# Designing a nanobody against the N-acetyltransferase YhdJ

The target is YhdJ from Bacillota, possibly just one domain of it: MKIKELITEKEWRSAYKVMHQLRTHLDETSYLDLVKEAVEIDRYHLVALYEGSKIVAVVGFKAMTTLYYGRFVWVCDLVTAEESRSKGYGEQLLTFVHQWAEDHHFSSVALSSGLQRQDAHRFYEDKMAYSKVSYVFKKAL

The starting nanobody, numbered sequentially along the chain: QVQLVESGGGLVQAEGSLRLSCLVSGDISSNAVLGWYRQAPGKQREFVARIWSFMPPEYADSVRGRFTISKDNSKKTLYLQMGSLQPEDTAVYYCRLYSGRSYWGQGTQVTVSS

Backbone model:
């Protein structure tokens, strides 16, 4: 088992199958375009958990600064391969992000989770010690 | 419920060695990350080393090549082997267990004399 940040297009492509389980609306081309943009412009980091040569989970996170939270890390994407669920891989990757944030002197880690994802909400609150603090409001344009 | 007790600190001459131990008790997640931190007088606590259940250990740049972190799961003990000690390594050393939350030991003093 190892954790590695993915920094090349080949590496980003290798994570598509796992990421697509959560981001079902993205084809591979759109996924790669967005990852490249996010990495180049938006302080995004894509990190994979490997079992041997196989990616079993991925996390995408970005460093952010807002007046409300200061300097913090936002977890954008956290996905475990379907065949590898219930092995604690989500906890392992999120723990990695927390240590990364501390090492780089960020004060907190935040995320949002869809209203319907009750298992994920229990995971964040009960296992990973997150608190619910805000609603996310979205307007289509 | 989780308790961490450090030992092995003391006074040592520059270039000397010490081995710190941290006895971990209580219910511990298999995904817990164990580590050592240190705090010198007037400074903030800083990362020294951490060990993951499945990844290679990580070290602060200032100790890489001189310190080795290890664990013995049967004894529930985390170790820090410190070699080539310098006066700037003088600090209180803390054991940490991270599993959603941090658990800290009481610390053990390491003093390196010139």
């Amino acid at each position: 088992m190892k954790i590695k940040e993915l920094i090349t297009e080949k590496e980003w492509r290798s994570a598509y199958k796992v990421m697509h389980q959560l981001r079902t609306h993205l084809d591979e081309t759109s996924y790669l375009d967005l990852v490249k943009e996010a990495v180049e412009i938006d302080r995004y980091h894509l990190v994979a958990l490997y079992e041997g040569s196989k990616i079993v989970a991925v996390v995408g996170f970005k460093a952010m600064t807002t007046l409300y939270y200061g300097r913090f890390v936002w977890v954008c994407d956290l996905v475990t391969a379907e065949e590898s669920r219930s092995k604690g891989y989500g906890e392992q990757l999120l723990t990695f992000v927390h240590q990364w944030a501390e090492d780089h002197h960020f004060s907190s880690v935040a995320l949002s989770s869809g209203l319907q994802r009750q298992d994920a909400h229990r995971f964040y609150e009960d296992k990973m010690a997150y608190s619910k603090v805000s609603y996310v409001f979205k307007k289509a344009l | 419920q989780v308790q961490l007790v450090e030992s092995g600190g003391g006074l040592v001459q520059a270039e000397g060695s010490l081995r710190l131990s941290c006895l971990v008790s209580g219910d511990i997640s298999s995904n817990a990350v164990l580590g050592w931190y240190r705090q010198a007088p007037g400074k903030q606590r800083e990362f020294v080393a951490r060990i993951w259940s499945f990844m290679p250990p990580e070290y602060a740049d200032s100790v890489r090549g001189r310190f080795t972190i290890s664990k013995d799961n049967s004894k529930k003990t985390l170790y820090l082997q410190m070699g080539s000690l310098q006066p700037e390594d003088t600090a209180v050393y803390y054991c940490r267990l991270y599993s959603g939350r941090s658990y800290w030991g009481q610390g053990t003093q390491v003093t390196v004399s010139s």

All structures and effects here are computed predictions, not measurements.

## Design 1

With F54Y and E58K in the binder's CDR2, predicted binding is stronger. F54 packed against the target's M1 and Q92; tyrosine also reaches I3 and L49 and forms a backbone-to-backbone hydrogen bond with I3. E58 had no steady partner, while lysine rests against the target's D103, plausibly a better charge match. Although binder N31 loses its hydrogen bonds to target E91 and Q92, this becomes the current lead.

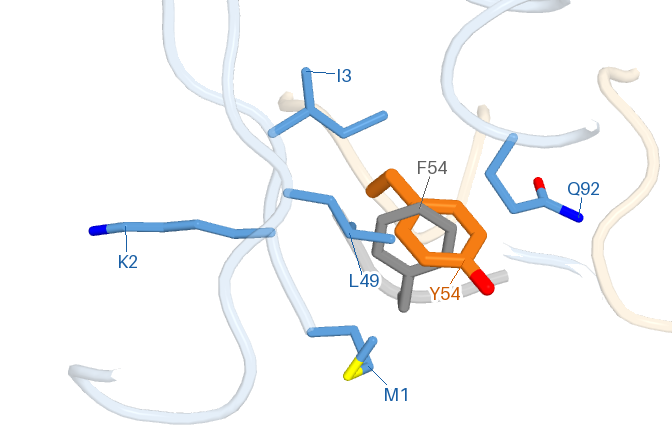
F54Y, with the old side chain in gray, the new one in orange, and target M1, K2, I3, L49 and Q92 in blue. Throughout, dashed lines are the polar contacts of just the one model drawn; the text goes by what most predictions agree on, which may be fewer bonds.

## Design 2

Y54F, M55V and Y98H are computed to be strongly unfavorable. Phenylalanine keeps the packing at 54 but not the backbone bond. M55 lay against the target's I3 and F96, whereas the shorter valine only grazes I3. In CDR3, Y98 packed on target T95 and hydrogen-bonded to target H98; its replacement bonds to target Q99 instead. Any of these could be responsible.

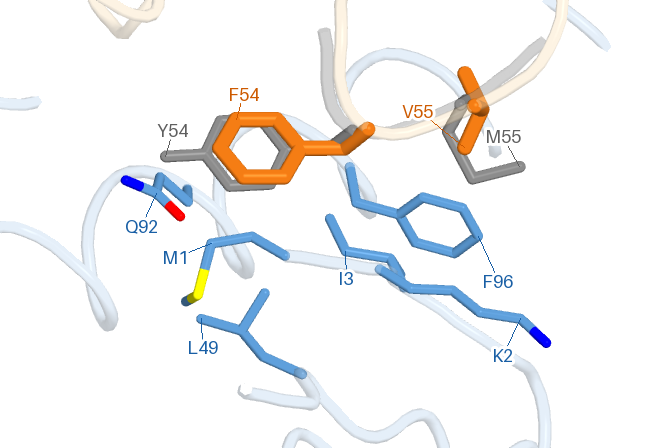
Y54F and M55V near target M1, I3, L49, Q92 and F96.

## Design 3

R50Q, Y98D and G100F are expected to reduce affinity sharply. No reliable pose emerges, so only the old contacts offer clues. Neutral glutamine cannot reproduce R50's salt bridge to the target's D103, and aspartate lacks the ring that lay on target T95.

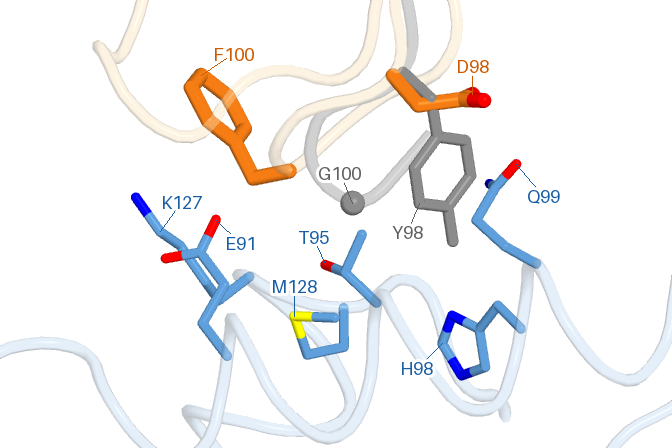
G100F and Y98D, laid onto the earlier pose, near target T95, H98, K127 and M128.

## Design 4

The combination R50Q, R96T and Y98S is far inferior by the score, and its placement is uncertain. It removes the tyrosine along with the positive charges that paired R50 with target D103 and R96 with target E102, probably leaving that acidic patch poorly matched.

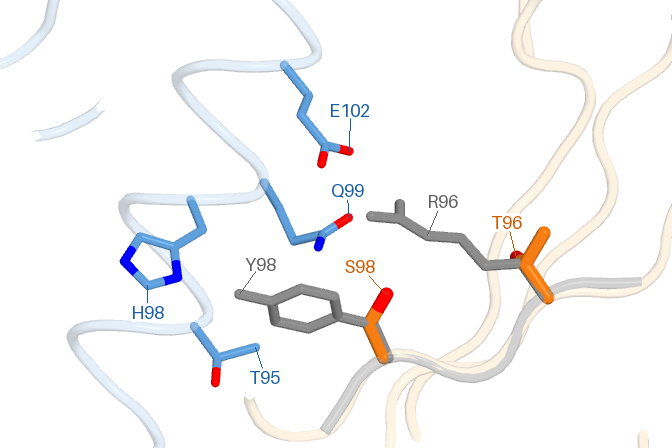
Y98S and R96T, overlaid on the earlier pose, near target T95, H98, Q99 and E102.

## Design 5

Predicted binding is much weaker with N31Q, K58H and Y98I. Position 31 only brushes the target's Q92 either way, and histidine at 58 largely loses touch with target D103. Isoleucine, whose side chain cannot hydrogen-bond, packs on target Q99 in place of the tyrosine's T95 and H98 contacts.

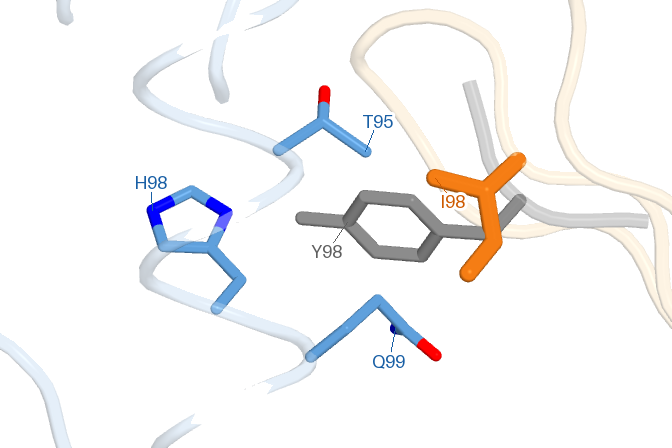
Y98I beside target T95, H98 and Q99.

## Design 6

R50L, Y98R and S99D are computed to be very unfavorable, with no dependable pose. Leucine cannot form the salt bridge to target D103, and arginine swaps a flat ring for a flexible, charged chain. Aspartate may also be unwelcome where S99 skirted the target's acidic E91.

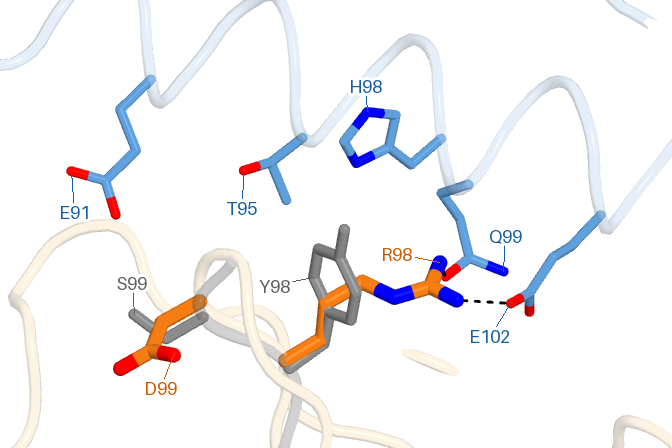
Y98R and S99D near target E91, T95, H98 and E102.

## Design 7

Pairing R50N with Y98S is expected to reduce affinity greatly. The complex cannot be modelled with confidence. Both replacements are polar, but asparagine offers target D103 no charge, and serine is probably too short to span target T95 and H98.

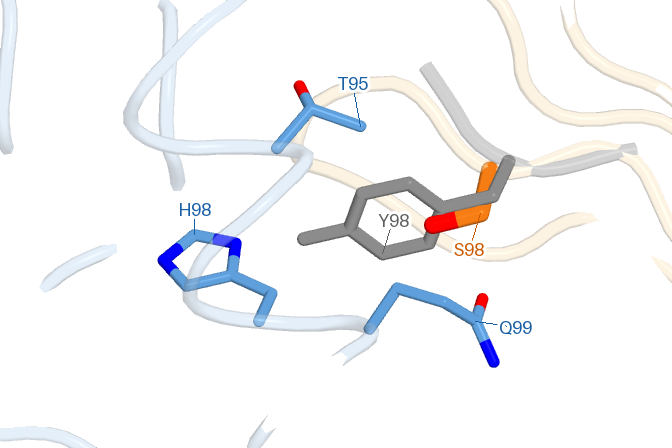
Y98S beside target T95, H98 and Q99.

## Design 8

S53H, Y54L and G100D leave the design far inferior by the score. Positions 53 and 100 remain at the fringe of the interface. The visible change is at 54, where leucine still packs on the target's M1, I3 and Q92 but loses L49 and the backbone bond to I3, a plausible cause of the drop.

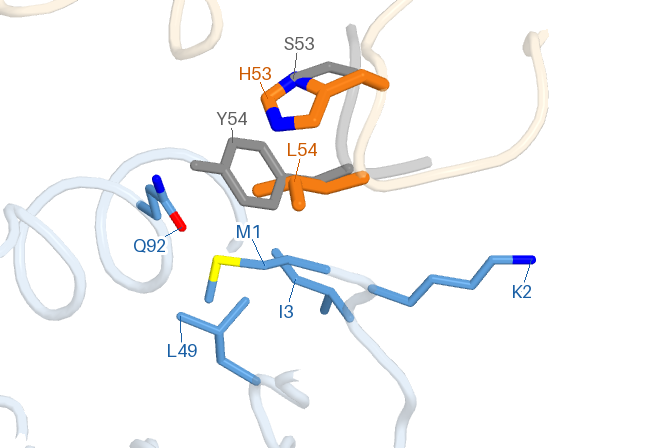
Y54L and S53H near target M1, I3, L49 and Q92.

## Design 9

With Y98D, G100S and R101L, all in CDR3, predicted binding is far weaker and the pose is unresolved. G100 and R101 made only glancing contact around the target's A129, so suspicion falls on the lost tyrosine, though replacing a flexible glycine could also distort the loop.

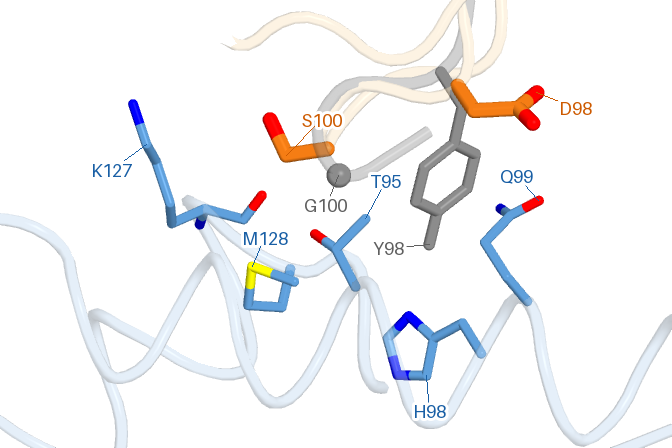
G100S and Y98D, placed on the earlier pose, near target T95, H98, K127 and M128.

## Design 10

R50K, W52M and S53N in CDR2 are expected to enhance affinity. Lysine preserves the salt bridge to the target's D103 and adds a hydrogen bond to Q99. Methionine, slimmer than tryptophan, keeps target T95 and F96 while trading I3 and Q92 for Q99. S53 only skimmed the target's M1, but asparagine hydrogen-bonds to Q92.

In CDR1, S29 and N31 gain hydrogen bonds to target E91, and N31 also bonds to the backbone of target G88. These polar contacts may contribute to the gain, and the design becomes the current lead.

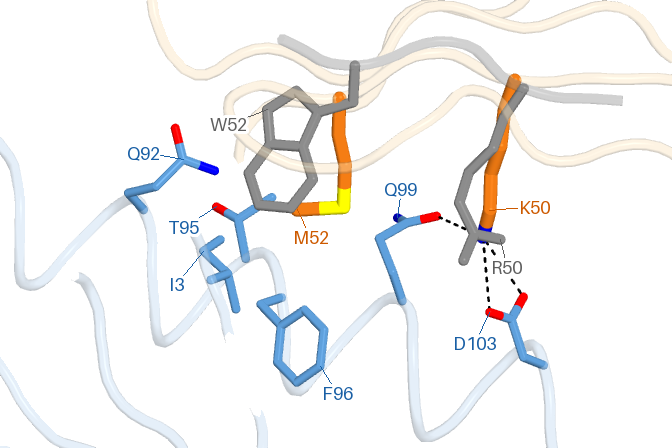
W52M and R50K near target I3, Q92, T95, F96, Q99 and D103.

## Design 11

S29W, N31G and K50S are computed to be highly unfavorable. Tryptophan finds no steady partner where serine bonded to target E91, and glycine gives up N31's hydrogen bonds and packing. Serine at 50 holds neither Q99 nor D103 on the target, and binder K58 loses D103 too, so polar contacts fall away at both ends of the site.

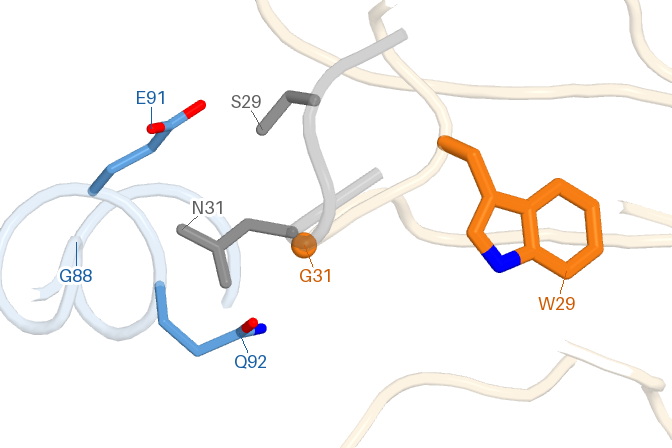
N31G and S29W near target G88, E91 and Q92.

## Design 12

S29R, N31E and Y54L make predicted binding much weaker, and no trustworthy pose results. Two small hydrogen-bond partners of the target's E91 become long, charged residues, with the glutamate possibly repelled by it. The ring that covered target I3 and L49 is also gone.

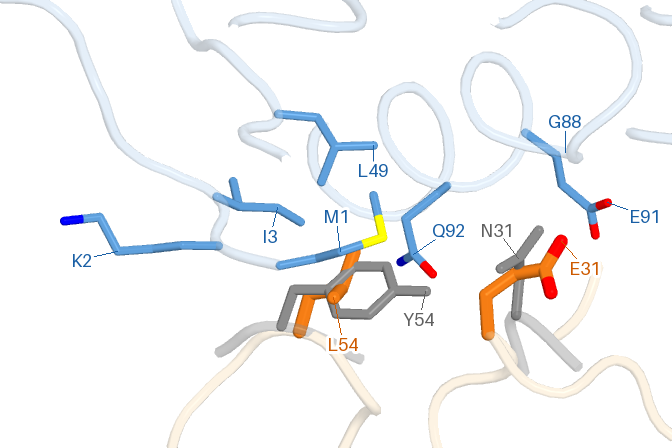
Y54L and N31E, laid onto the earlier pose, near target I3, L49, E91 and Q92.

## Design 13

The design carrying K58L, Y98D and G100Y is far inferior by the score. Its position on the target is unclear, but it lacks both the positive charge beside target D103 and the ring against T95 and H98. A tyrosine at 100 apparently does not compensate.

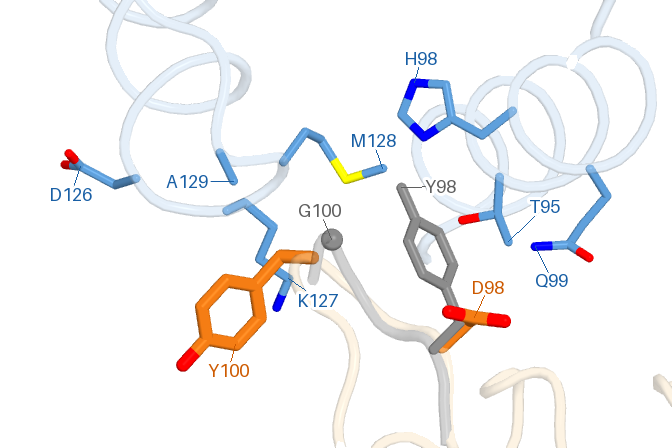
G100Y and Y98D, overlaid on the earlier pose, near target T95, H98, K127 and M128.

## Design 14

V33T, M52I and M55F are expected to reduce affinity substantially. The original residues packed on the target's I3, T95, F96 and Q99. Now the nanobody docks differently, with T33 bonding to the backbone of target H25, I52 on L26 and F55 on L34. Stiffer side chains may fit the original surface less well than the flexible methionines.

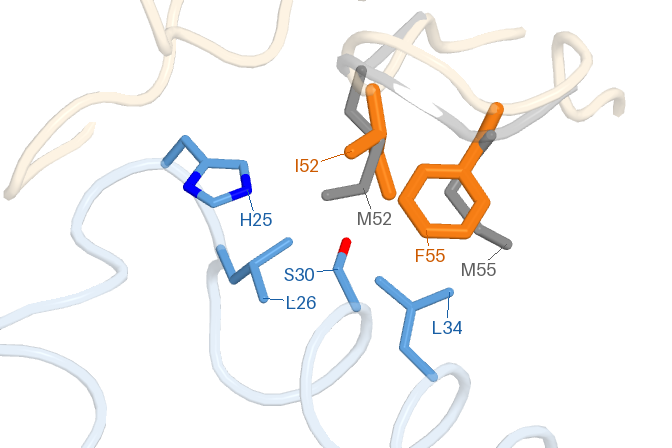
M52I and M55F, with the old binder laid onto the new pose, near target H25, L26, S30 and L34.

## Design 15

I28V, N31A and S99Q are computed to be favorable. Position 28 has no steady contact before or after, and the new glutamine only grazes the target's K127. Alanine keeps the packing on target E91 and Q92 but drops N31's hydrogen bonds, and binder N53 loses its bond to Q92. The contacts do not explain the gain. This is now the current lead.

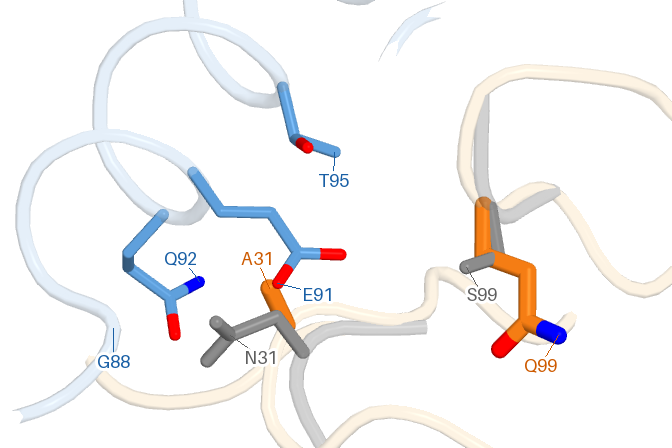
N31A and S99Q near target G88, E91, Q92 and T95.

## Design 16

Predicted binding is weaker with S29D and Y54V. Aspartate forms a salt bridge with the target's K127, but replaces serine's hydrogen bond to E91 with a like charge close by. Valine keeps the tyrosine's packing partners without its backbone bond to target I3, and binder M52 slips off target F96.

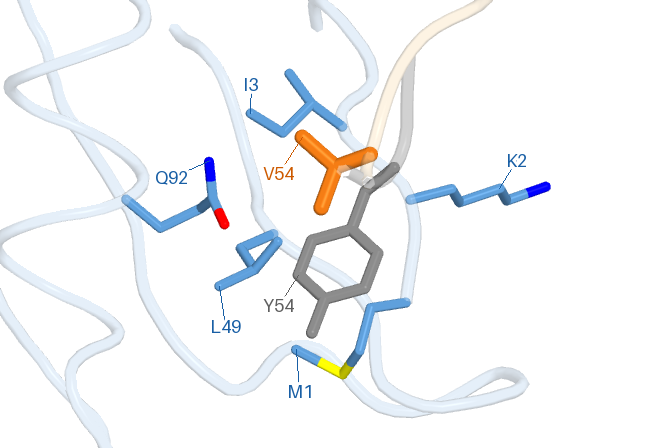
Y54V among target M1, K2, I3, L49 and Q92.

## Design 17

Y98S with G100Y is markedly inferior by the score. The new tyrosine packs on the target's M128 and A129, which glycine only skirted, and binder K58 gains a salt bridge to target D103. Serine, however, loses target T95 and H98, suggesting that the ring is worth more at 98.

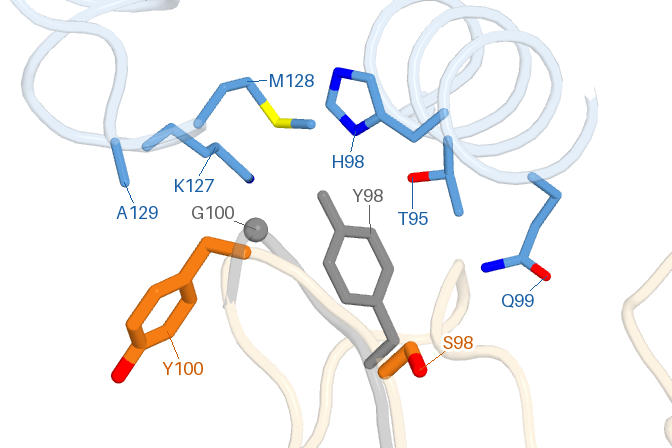
G100Y and Y98S near target T95, H98, Q99, M128 and A129.

## What the target wants

The best design overall is design 15, which carries forward the mutations of designs 1 and 10. It has a confidently modelled interface and far stronger predicted binding than the starting nanobody.

Its sequence: QVQLVESGGGLVQAEGSLRLSCLVSGDVSSAAVLGWYRQAPGKQREFVAKIMNYMPPKYADSVRGRFTISKDNSKKTLYLQMGSLQPEDTAVYYCRLYQGRSYWGQGTQVTVSS

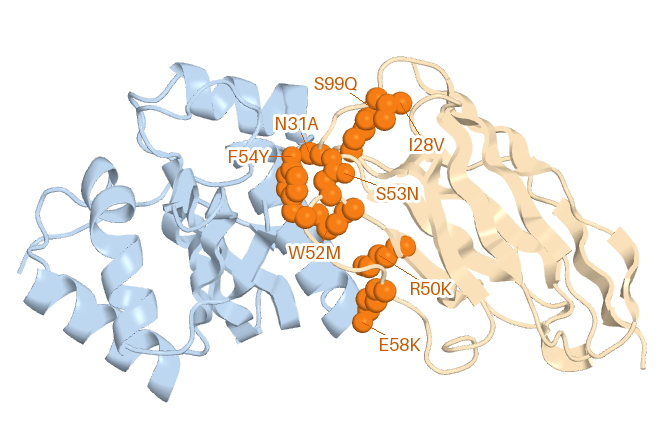
The final complex, with the target in pale blue, the binder in pale orange and side chains that differ from the start as orange spheres.

Mutations always came in groups, so each position's role is inferred. The predictions favor tyrosine at binder position 98, against the target's T95 and H98: every design that replaced it fared much worse. They also favor tyrosine at 54, among target M1, K2, I3, L49 and Q92, where phenylalanine, leucine and valine were modelled without the backbone bond to I3.

Between those rings, the favored residues are methionines at 52 and 55 on the target's F96, and valine at 33 on its Q99. The target's acidic patch calls for positive charge, with binder K50 and K58 at D103 and binder R96 at E102. Near target E91, small residues do best: serine at 29 and alanine at 31.

The predictions argue against neutralizing those positive charges, placing acids beside target E91, or giving up either tyrosine for contacts at the rim.